# Side-chain changes in a minibinder against a bacterial peptidase

The target was a bacterial peptidase, or possibly one domain of it.

Target sequence: MLGYFGGKGSEPGKLSTPHGLWWDARTGRTPALVVADRANKRLQYFDVNGNHLSFVEDFLFPADIDIRGDVMLVADLHARLTLLDKDNKVITHLGDDKKWRANVLANNFKLRSQPKRWENGRFIHPHDACFDHDGNILVVEWVMVGRASLLRHVG

Starting minibinder sequence: SERPEMTVAPFGDYPEMVTFRFPFPISMAKGRRLLRRLARMSADEVIAYLASPAALRFLRSADDD

The two are predicted to dock like this:
């Protein structure tokens, strides 16, 4: 289904290793479809007919999207999660550490098979994430021994 | 051992990150199904479930998605 939308590429309407399809109806926005356009390091919006509407740039390798209220959560395979407000401005990047991420990406992702080198409180490769009812975050990671995390919400 | 390892750490903008490490991989399909189950639980229920034999049985079962 996703490959049906405009084909492979980086021009508007084109996708590279796309993942998912979500309906974004957050407050004050014209509702639209959004896709994690993973290898293009962006999100891409489409209308219901599949026409390109816009990009959200400056992701690393976005893999999954969830929405709670007006906040969008993006799971990023390159060692972080991103929260966006309703205007798609970055609220924060969770677990975002440039030096640590360099270790995660080094040597053809060798770290994903080396659990003794993983650090508590750091992500390796988030690939699915969602909110619960209370605004906590649940994360599952693409690593060689299963890893799942619960981030308890502050407020 | 078959038991998951549980760790607790502070996590910047969140007071607490609770992480479970299992002795086997979790496929992408199983991970998505896991999250759908967990999202319906309270945080305390999530922690209890992930530590339980039921979670291990679910996560080790064959993918049927």
């Amino acid at each position: 289904m996703l490959g049906y939308f405009g084909g492979k590429g980086s021009e508007p309407g084109k996708l590279s290793t796309p993942h998912g399809l979500w309906w974004d109806a957050r407050t004050g926005r014209t509702p639209a479809l959004v896709v994690a356009d993973r290898a293009n390091k962006r999100l891409q919006y489409f209308d219901v007919n599949g026409n390109h509407l816009s990009f959200v740039e400056d992701f690393l390798f976005p893999a999954d999207i969830d929405i709670r209220g007006d906040v969008m959560l993006v799971a990023d395979l390159h060692a972080r999660l991103t929260l966006l407000d309703k205007d798609n401005k970055v609220i924060t990047h969770l677990g975002d550490d440039k030096k640590w991420r360099a270790n995660v990406l080094a040597n053809n992702f060798k770290l994903r098979s080396q659990p003794k080198r993983w650090e508590n409180g750091r992500f390796i490769h988030p690939h699915d994430a969602c909110f619960d009812h209370d605004g906590n975050i649940l994360v599952v990671e693409w690593v060689m021994v299963g890893r799942a995390s619960l981030l308890r919400h502050v407020g | 051992s078959e038991r998951p390892e549980m760790t607790v750490a502070p996590f910047g903008d969140y007071p607490e990150m609770v992480t479970f490490r299992f002795p086997f991989p979790i496929s992408m399909a199983k991970g998505r199904r896991l999250l759908r189950r967990l999202a319906r639980m309270s945080a305390d229920e999530v922690i209890a479930y992930l530590a339980s034999p039921a979670a291990l049985r679910f996560l080790r079962s064959a993918d049927d998605d």

All structures and effects on binding described here were predicted by computation, not measured.

## The binder's second strand and helices

The first variant, R21->T/R32->H, came out level in the prediction with the starting design, which served as the baseline. Binder R21, on the second strand, had reached across target P115, W118 and V145 and hydrogen-bonded to the backbone of P115. The much shorter threonine only grazed this region. On the binder's first helix, R32 had formed a salt bridge with target D128, which histidine replaced with a hydrogen bond. Neither arginine appeared essential, perhaps because water competes well for exposed polar groups. The changes were not kept.

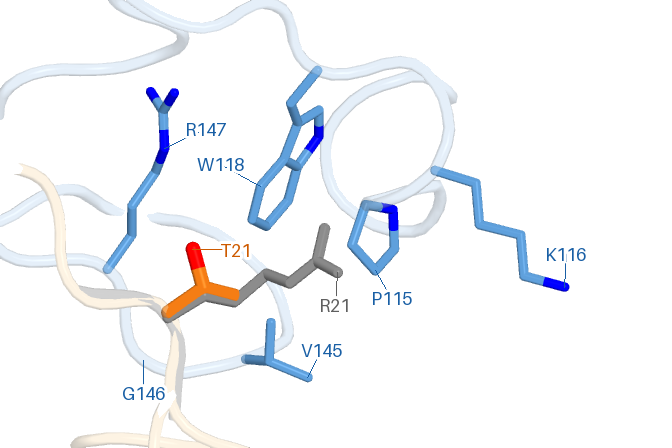
Binder change R21->T near target P115, W118 and V145, with the old side chain in gray, the new one in orange and target residues in blue. Dashes in these pictures mark polar contacts in a single prediction; only those that persist from model to model count as bonds in the text.

A43->S, on the binder's second helix, made no appreciable difference in silico. Alanine had rested against target R152. Serine kept that contact, hydrogen-bonded to the same arginine and also touched target L150, while binder P15 gained a contact with target H153. A hydroxyl must give up bonds to water in order to bond with a protein, which may explain why the new interaction brought no net gain.

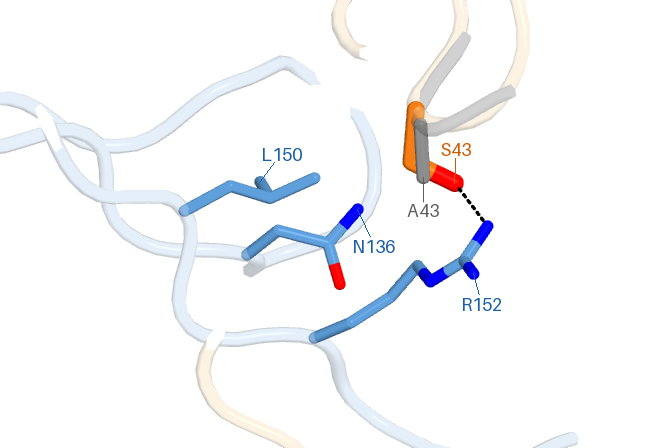
Binder change A43->S beside target N136, L150 and R152.

R21->D was computed to be neutral, despite reversing a charge. Aspartate gave up the arginine's contacts with target P115 and V145, stayed against W118 and formed a salt bridge with target R147. Elsewhere, the hydrogen bond from binder T7 to target N120 disappeared. The salt bridge may have offset these losses, but since threonine had also been tolerated, the simpler reading was that little depended on this side chain.

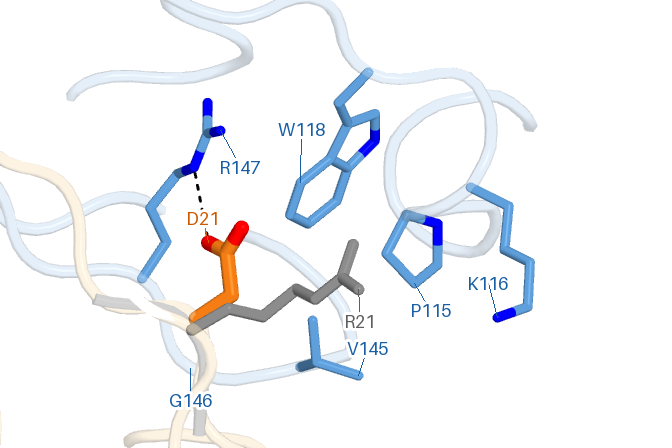
Binder change R21->D with target P115, W118, V145 and R147.

## The first strand and its adjoining loop

F11->T/Y14->H performed about as well as the baseline in silico. Binder F11 had covered a largely nonpolar patch made of target L94, G95, G121, F123 and L151. Threonine covered less of it but hydrogen-bonded to the backbones of both glycines. Binder Y14 had lain against target L94, I137, L151, R152 and H153, whereas histidine reached only L151. The new polar bonds may have compensated for the lost aromatic surface, although the effects of the two changes could not be separated.

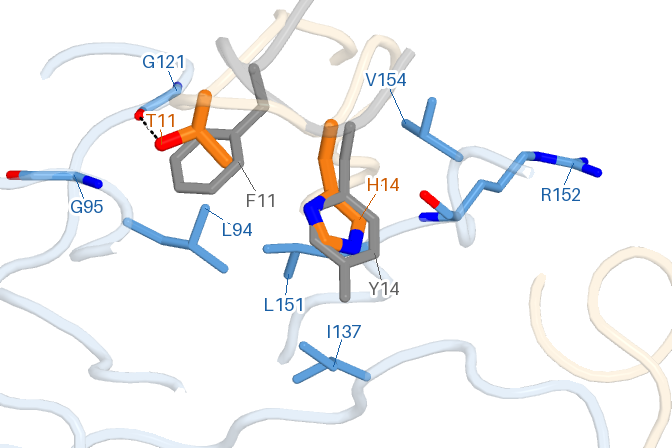
Binder changes F11->T/Y14->H among target L94, G95, G121, I137 and L151.

A9->E came out neither ahead nor behind in the prediction. Like the alanine before it, glutamate touched target N120, and it added a hydrogen bond to the backbone of target G121. Binder T7, however, lost its hydrogen bond to target N120. Farther away, binder P25 met target M144, and binder R21 left target P115 and V145 to lie against the similarly charged R147. These gains and losses may have cancelled, and the starting design remained the baseline.

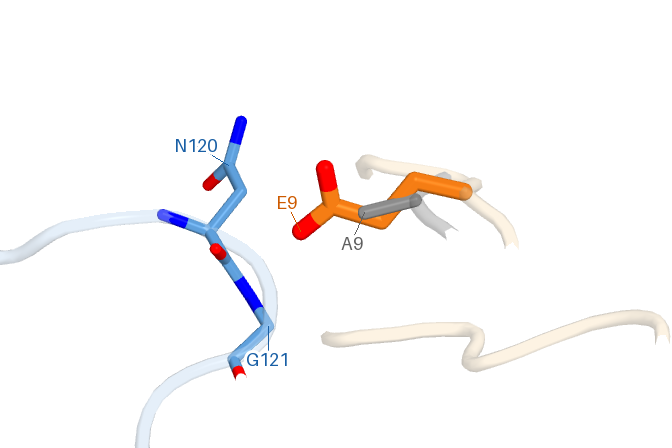
Binder change A9->E next to target N120 and G121.

## The loops and the first helix

F22->V/M41->I was an equally good predicted binder. In the loop following the binder's second strand, valine preserved both the phenylalanine's contact with target G146 and the hydrogen bond between their backbones. Binder position 41 only skimmed target D132 with either side chain. Binder P25 and I26 gained contacts with target M144 and V140, respectively, while binder T7 and R21 lost some of theirs. Overall, the variant seemed to redistribute contacts around an intact backbone pairing.

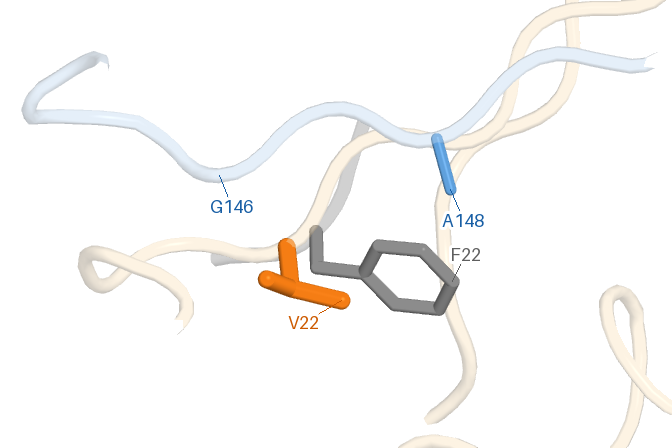
Binder change F22->V near target G146 and A148.

L34->I/L35->I left the prediction essentially unchanged. Binder L35 sat against target D128, A129, C130, L138 and V140, and isoleucine, which has the same size but different branching, reached all of them. Binder position 34 went from a marginal contact to no consistent one. Binder R36 gained salt bridges with target D64 and D66 and a hydrogen bond to the backbone of target I65, while binder L38 lost touch with target L138. Even with the added charge pairs, the variant did not displace the baseline.

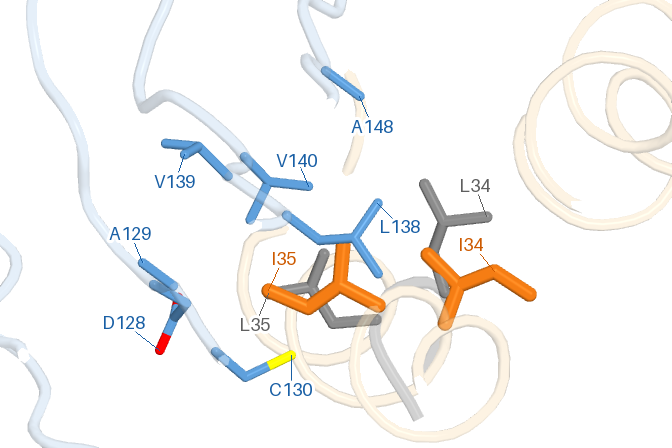
Binder changes L34->I/L35->I facing target D128, A129, C130, L138 and V140.

F24->M matched the baseline in silico. This binder loop residue held target G146 through a hydrogen bond between backbones, which methionine made just as phenylalanine had. Nearby, binder I26 gained a contact with target V140. When a residue engages the target through its main chain, its side chain can often vary as long as the local fold survives, and that was plausibly the case here.

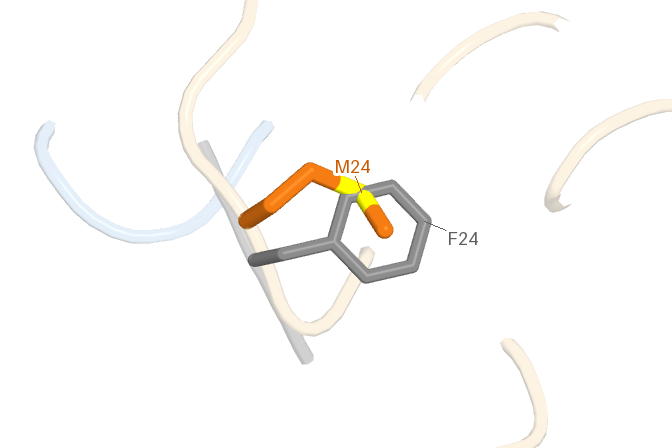
Binder change F24->M, with no target residue near enough to be shown.

## Along the paired strands

M17->F/G31->D was a poorer predicted binder than the baseline. Binder M17, on the strand that paired with the target, had nestled among target G121, F123, S149 and L151. The binder now sat differently on the target, with the phenylalanine against L94, I137, L151 and H153. Binder T7 and A9 lost their hold on target N120, which bonded instead to the backbones of binder P10 and G12.

On the first helix, binder G31 had lightly touched target V140, whereas aspartate brushed the acidic target D128. A rigid ring may have fitted badly where flexible methionine had been, or the new negative charge may have been unwelcome near another. Neither change was tested alone, so either could have been responsible.

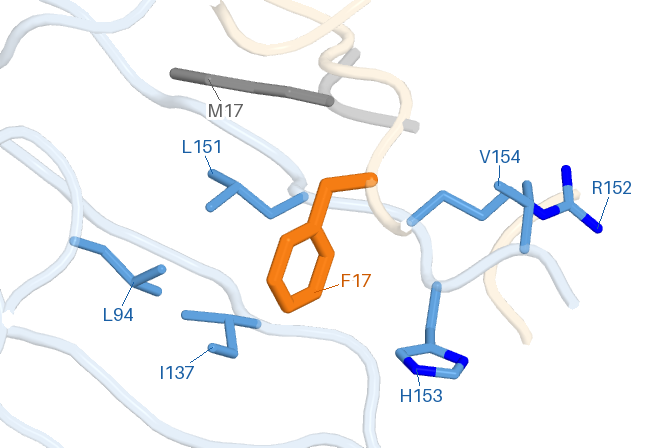
Binder change M17->F, with the old binder overlaid on the new pose, near target L94, I137, L151 and H153.

R21->S/I47->Q was computed to be neither favorable nor unfavorable. Serine gave up the contacts of binder R21 and made only glancing ones with target G146 and R147, further evidence that this position was permissive. On the second helix, binder I47 had leaned on target L150 and R152. Glutamine stayed against the leucine and hydrogen-bonded to the arginine, suggesting that this mixed surface could accept either kind of side chain.

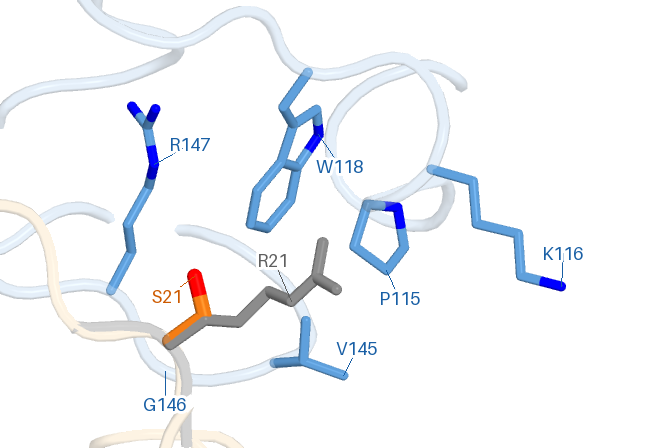
Binder change R21->S with target P115, W118, G146 and R147.

V18->A finished even with the baseline in the prediction. Both valine and alanine made the backbone hydrogen bond to target L150 that helped join the binder's strand to the target's. Valine generally favors strand structure more than alanine does, but the neighboring bonds were apparently enough to hold the pairing. The baseline was still the starting design.

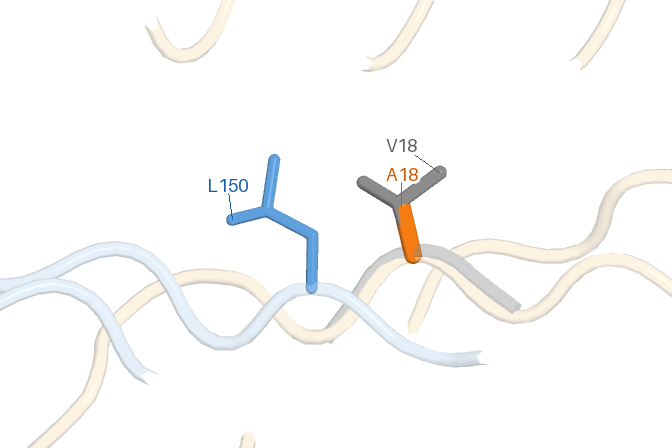
Binder change V18->A opposite target L150.

## The flanking contacts and the helix face

A9->E/P25->Y outperformed the baseline in silico, and both changes were carried forward. Binder E9 lay against target N120 and G121 and hydrogen-bonded to the G121 backbone. Binder P25 had only skirted target M144, V145 and G146, whereas tyrosine settled against M144. The hydrogen bond from binder T7 to target N120 was lost, as was the contact of binder M17 with target S149.

Because A9->E alone had been neutral on the same baseline, the comparison pointed to the tyrosine, acting either by itself or together with the glutamate. Proline had also reached target M144 in earlier variants without benefit, so the kind of contact probably mattered. An aromatic ring offers a broad face that suits methionine's polarizable, sulfur-containing side chain.

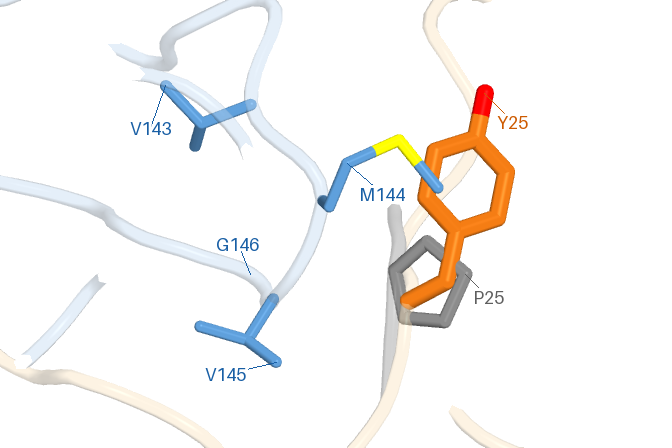
Binder change P25->Y beside target V143, M144, V145 and G146.

R32->L was on a par with the new baseline in the prediction and was not kept. Leucine still touched target D128 but could not reproduce the arginine's salt bridge. Together with the earlier histidine at this binder position, the result suggested that the charge pair contributed little, perhaps because its attraction was offset by the cost of removing water from both charges.

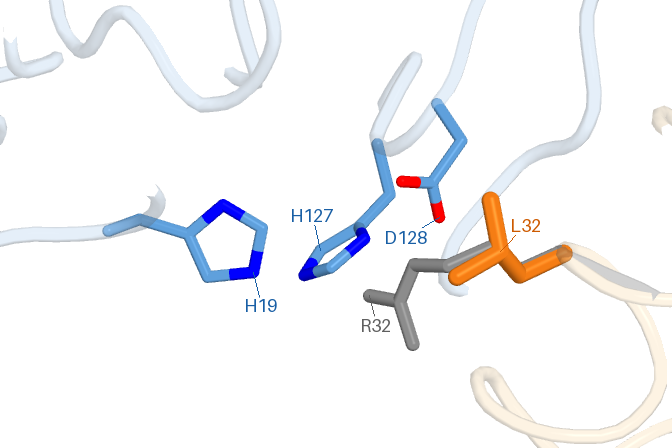
Binder change R32->L near target H19, H127 and D128.

L35->F/L38->Y came out behind in the prediction. Binder F35 retained most of the leucine's neighbors but lost target V139. Binder L38 had touched target L138, and tyrosine extended this to C130, D132 and L150, with a hydrogen bond to D132. Elsewhere, binder V46 lost target L150 and binder E9 no longer lay against target G121, although binder M17 and I47 gained contacts.

The longer list of neighbors at position 38 therefore did not signal an improvement. The two rings may have crowded the space between the binder's helices and the target's sheet, but their individual roles were unresolved. Both leucines stayed.

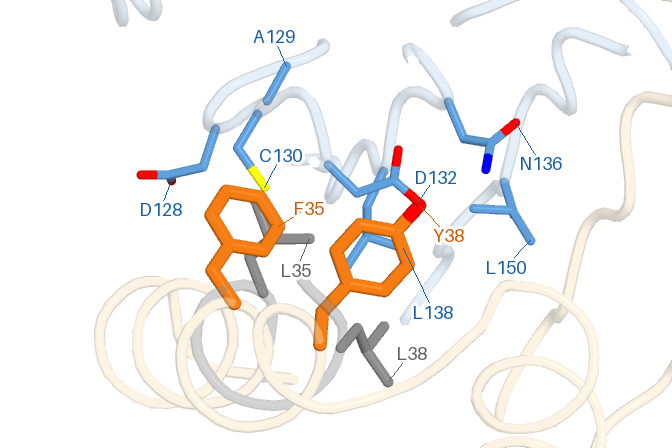
Binder changes L35->F/L38->Y against target D128, C130, D132, L138 and L150.

## Around the ends of the second strand

F11->L/F24->L tied with the baseline in silico. Binder L11 kept the nonpolar contacts with target L94 and F123 but no longer reached G95, G121 or L151. Binder L24 preserved the backbone bond to target G146, as methionine had earlier. Binder M17 regained target S149, and binder E9 lost its hydrogen bond to target G121. Neither changed position appeared to require an aromatic ring.

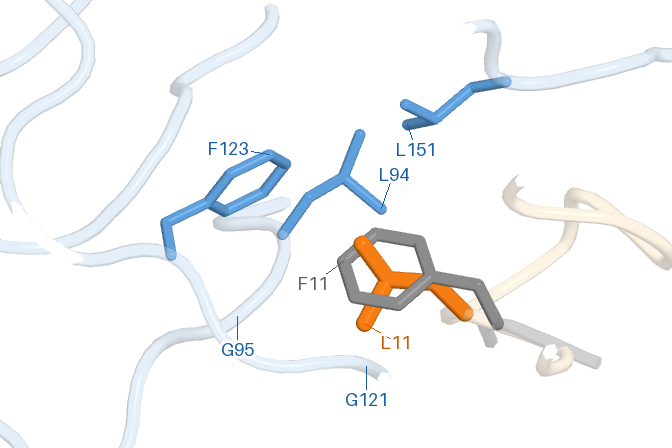
Binder change F11->L among target L94, G95, G121, F123 and L151.

F22->V, this time on its own, was computed to be unfavorable. Valine again kept both the backbone bond and the contact with target G146, so the local interactions did not explain the result. The losses lay elsewhere, as binder T7, M17 and R21 parted from target N120, G121 and V145, respectively.

The same change had been neutral alongside M41->I in the starting design, with some of the same losses. The phenylalanine may have mattered more for supporting the loop once binder Y25 was present, or M41->I may have masked its removal. Tolerance in one sequence thus did not carry over to another, and F22 was retained.

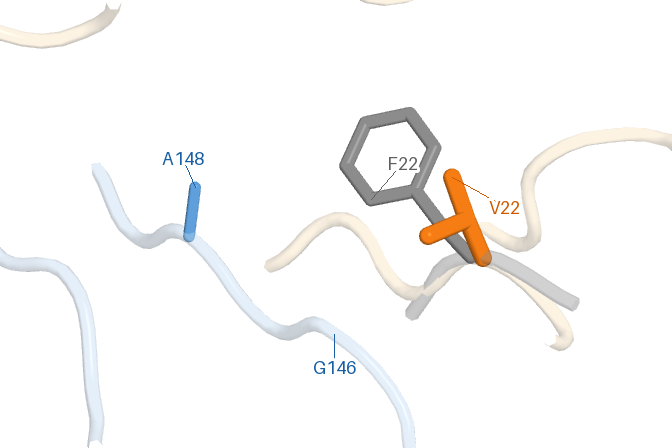
Binder change F22->V alongside target G146 and A148.

P15->F was a better predicted binder and became the baseline. At the start of the binder's second strand, proline had touched target V154. Phenylalanine spread across target L94, I137, L151, R152 and H153, the patch previously occupied by binder Y14. That tyrosine withdrew from target L94 and I137 and formed a hydrogen bond between its backbone and that of target V154. Binder M17 also regained target S149, while binder E9 lost its hydrogen bond to target G121.

Two effects plausibly worked together. The phenylalanine ring suited the patch's leucine and isoleucine side chains, and removing proline's restraint on the backbone may have let the strand pairing extend.

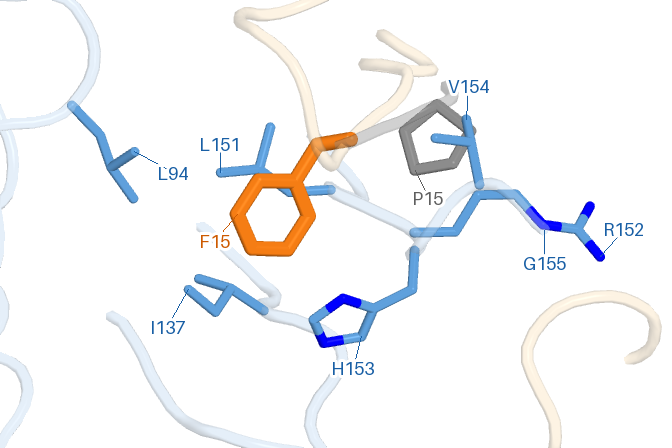
Binder change P15->F with target L94, I137, L151, R152, H153 and V154.

## The interface as a whole

The best design carried A9->E/P15->F/P25->Y. It was a far better predicted binder than the starting design, and its interface was modelled with confidence.

Final sequence: SERPEMTVEPFGDYFEMVTFRFPFYISMAKGRRLLRRLARMSADEVIAYLASPAALRFLRSADDD

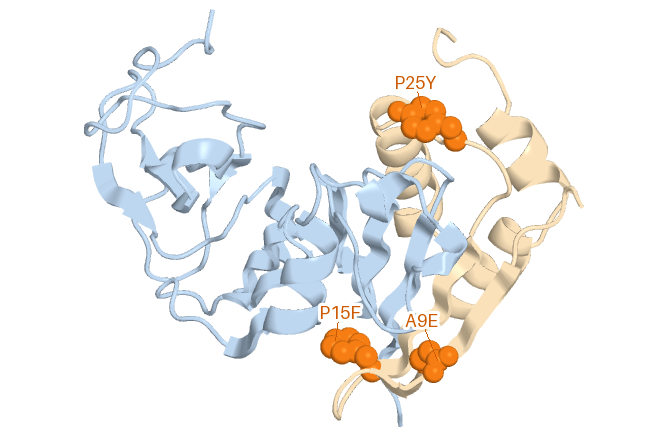
The whole final complex, with the target in pale blue, the binder in pale orange and side chains that differ from the start as orange spheres.

The predictions favored a binder that paired its backbone with the target's, through binder positions 14, 16, 18, 20, 22 and 24 along the target stretch from V154 to G146. They also favored an aromatic side chain near each end of that pairing: F15 on the nonpolar patch of target L94, I137 and L151, and Y25, tested only together with E9, against target M144. Between these, the preferred design retained flexible M17 and aromatic F22. Its helices presented medium-sized aliphatic side chains, L35, L38 and V46, to the target surface around L138, V140 and L150.

Binder positions 11, 21, 24 and 32 accepted varied side chains, and extra salt bridges or side-chain hydrogen bonds were not enough to improve predicted binding. The changes to avoid, according to the predictions, were a ring at 17 combined with an acid at 31, bulky aromatics at both 35 and 38, and valine at 22 once E9 and Y25 were in place.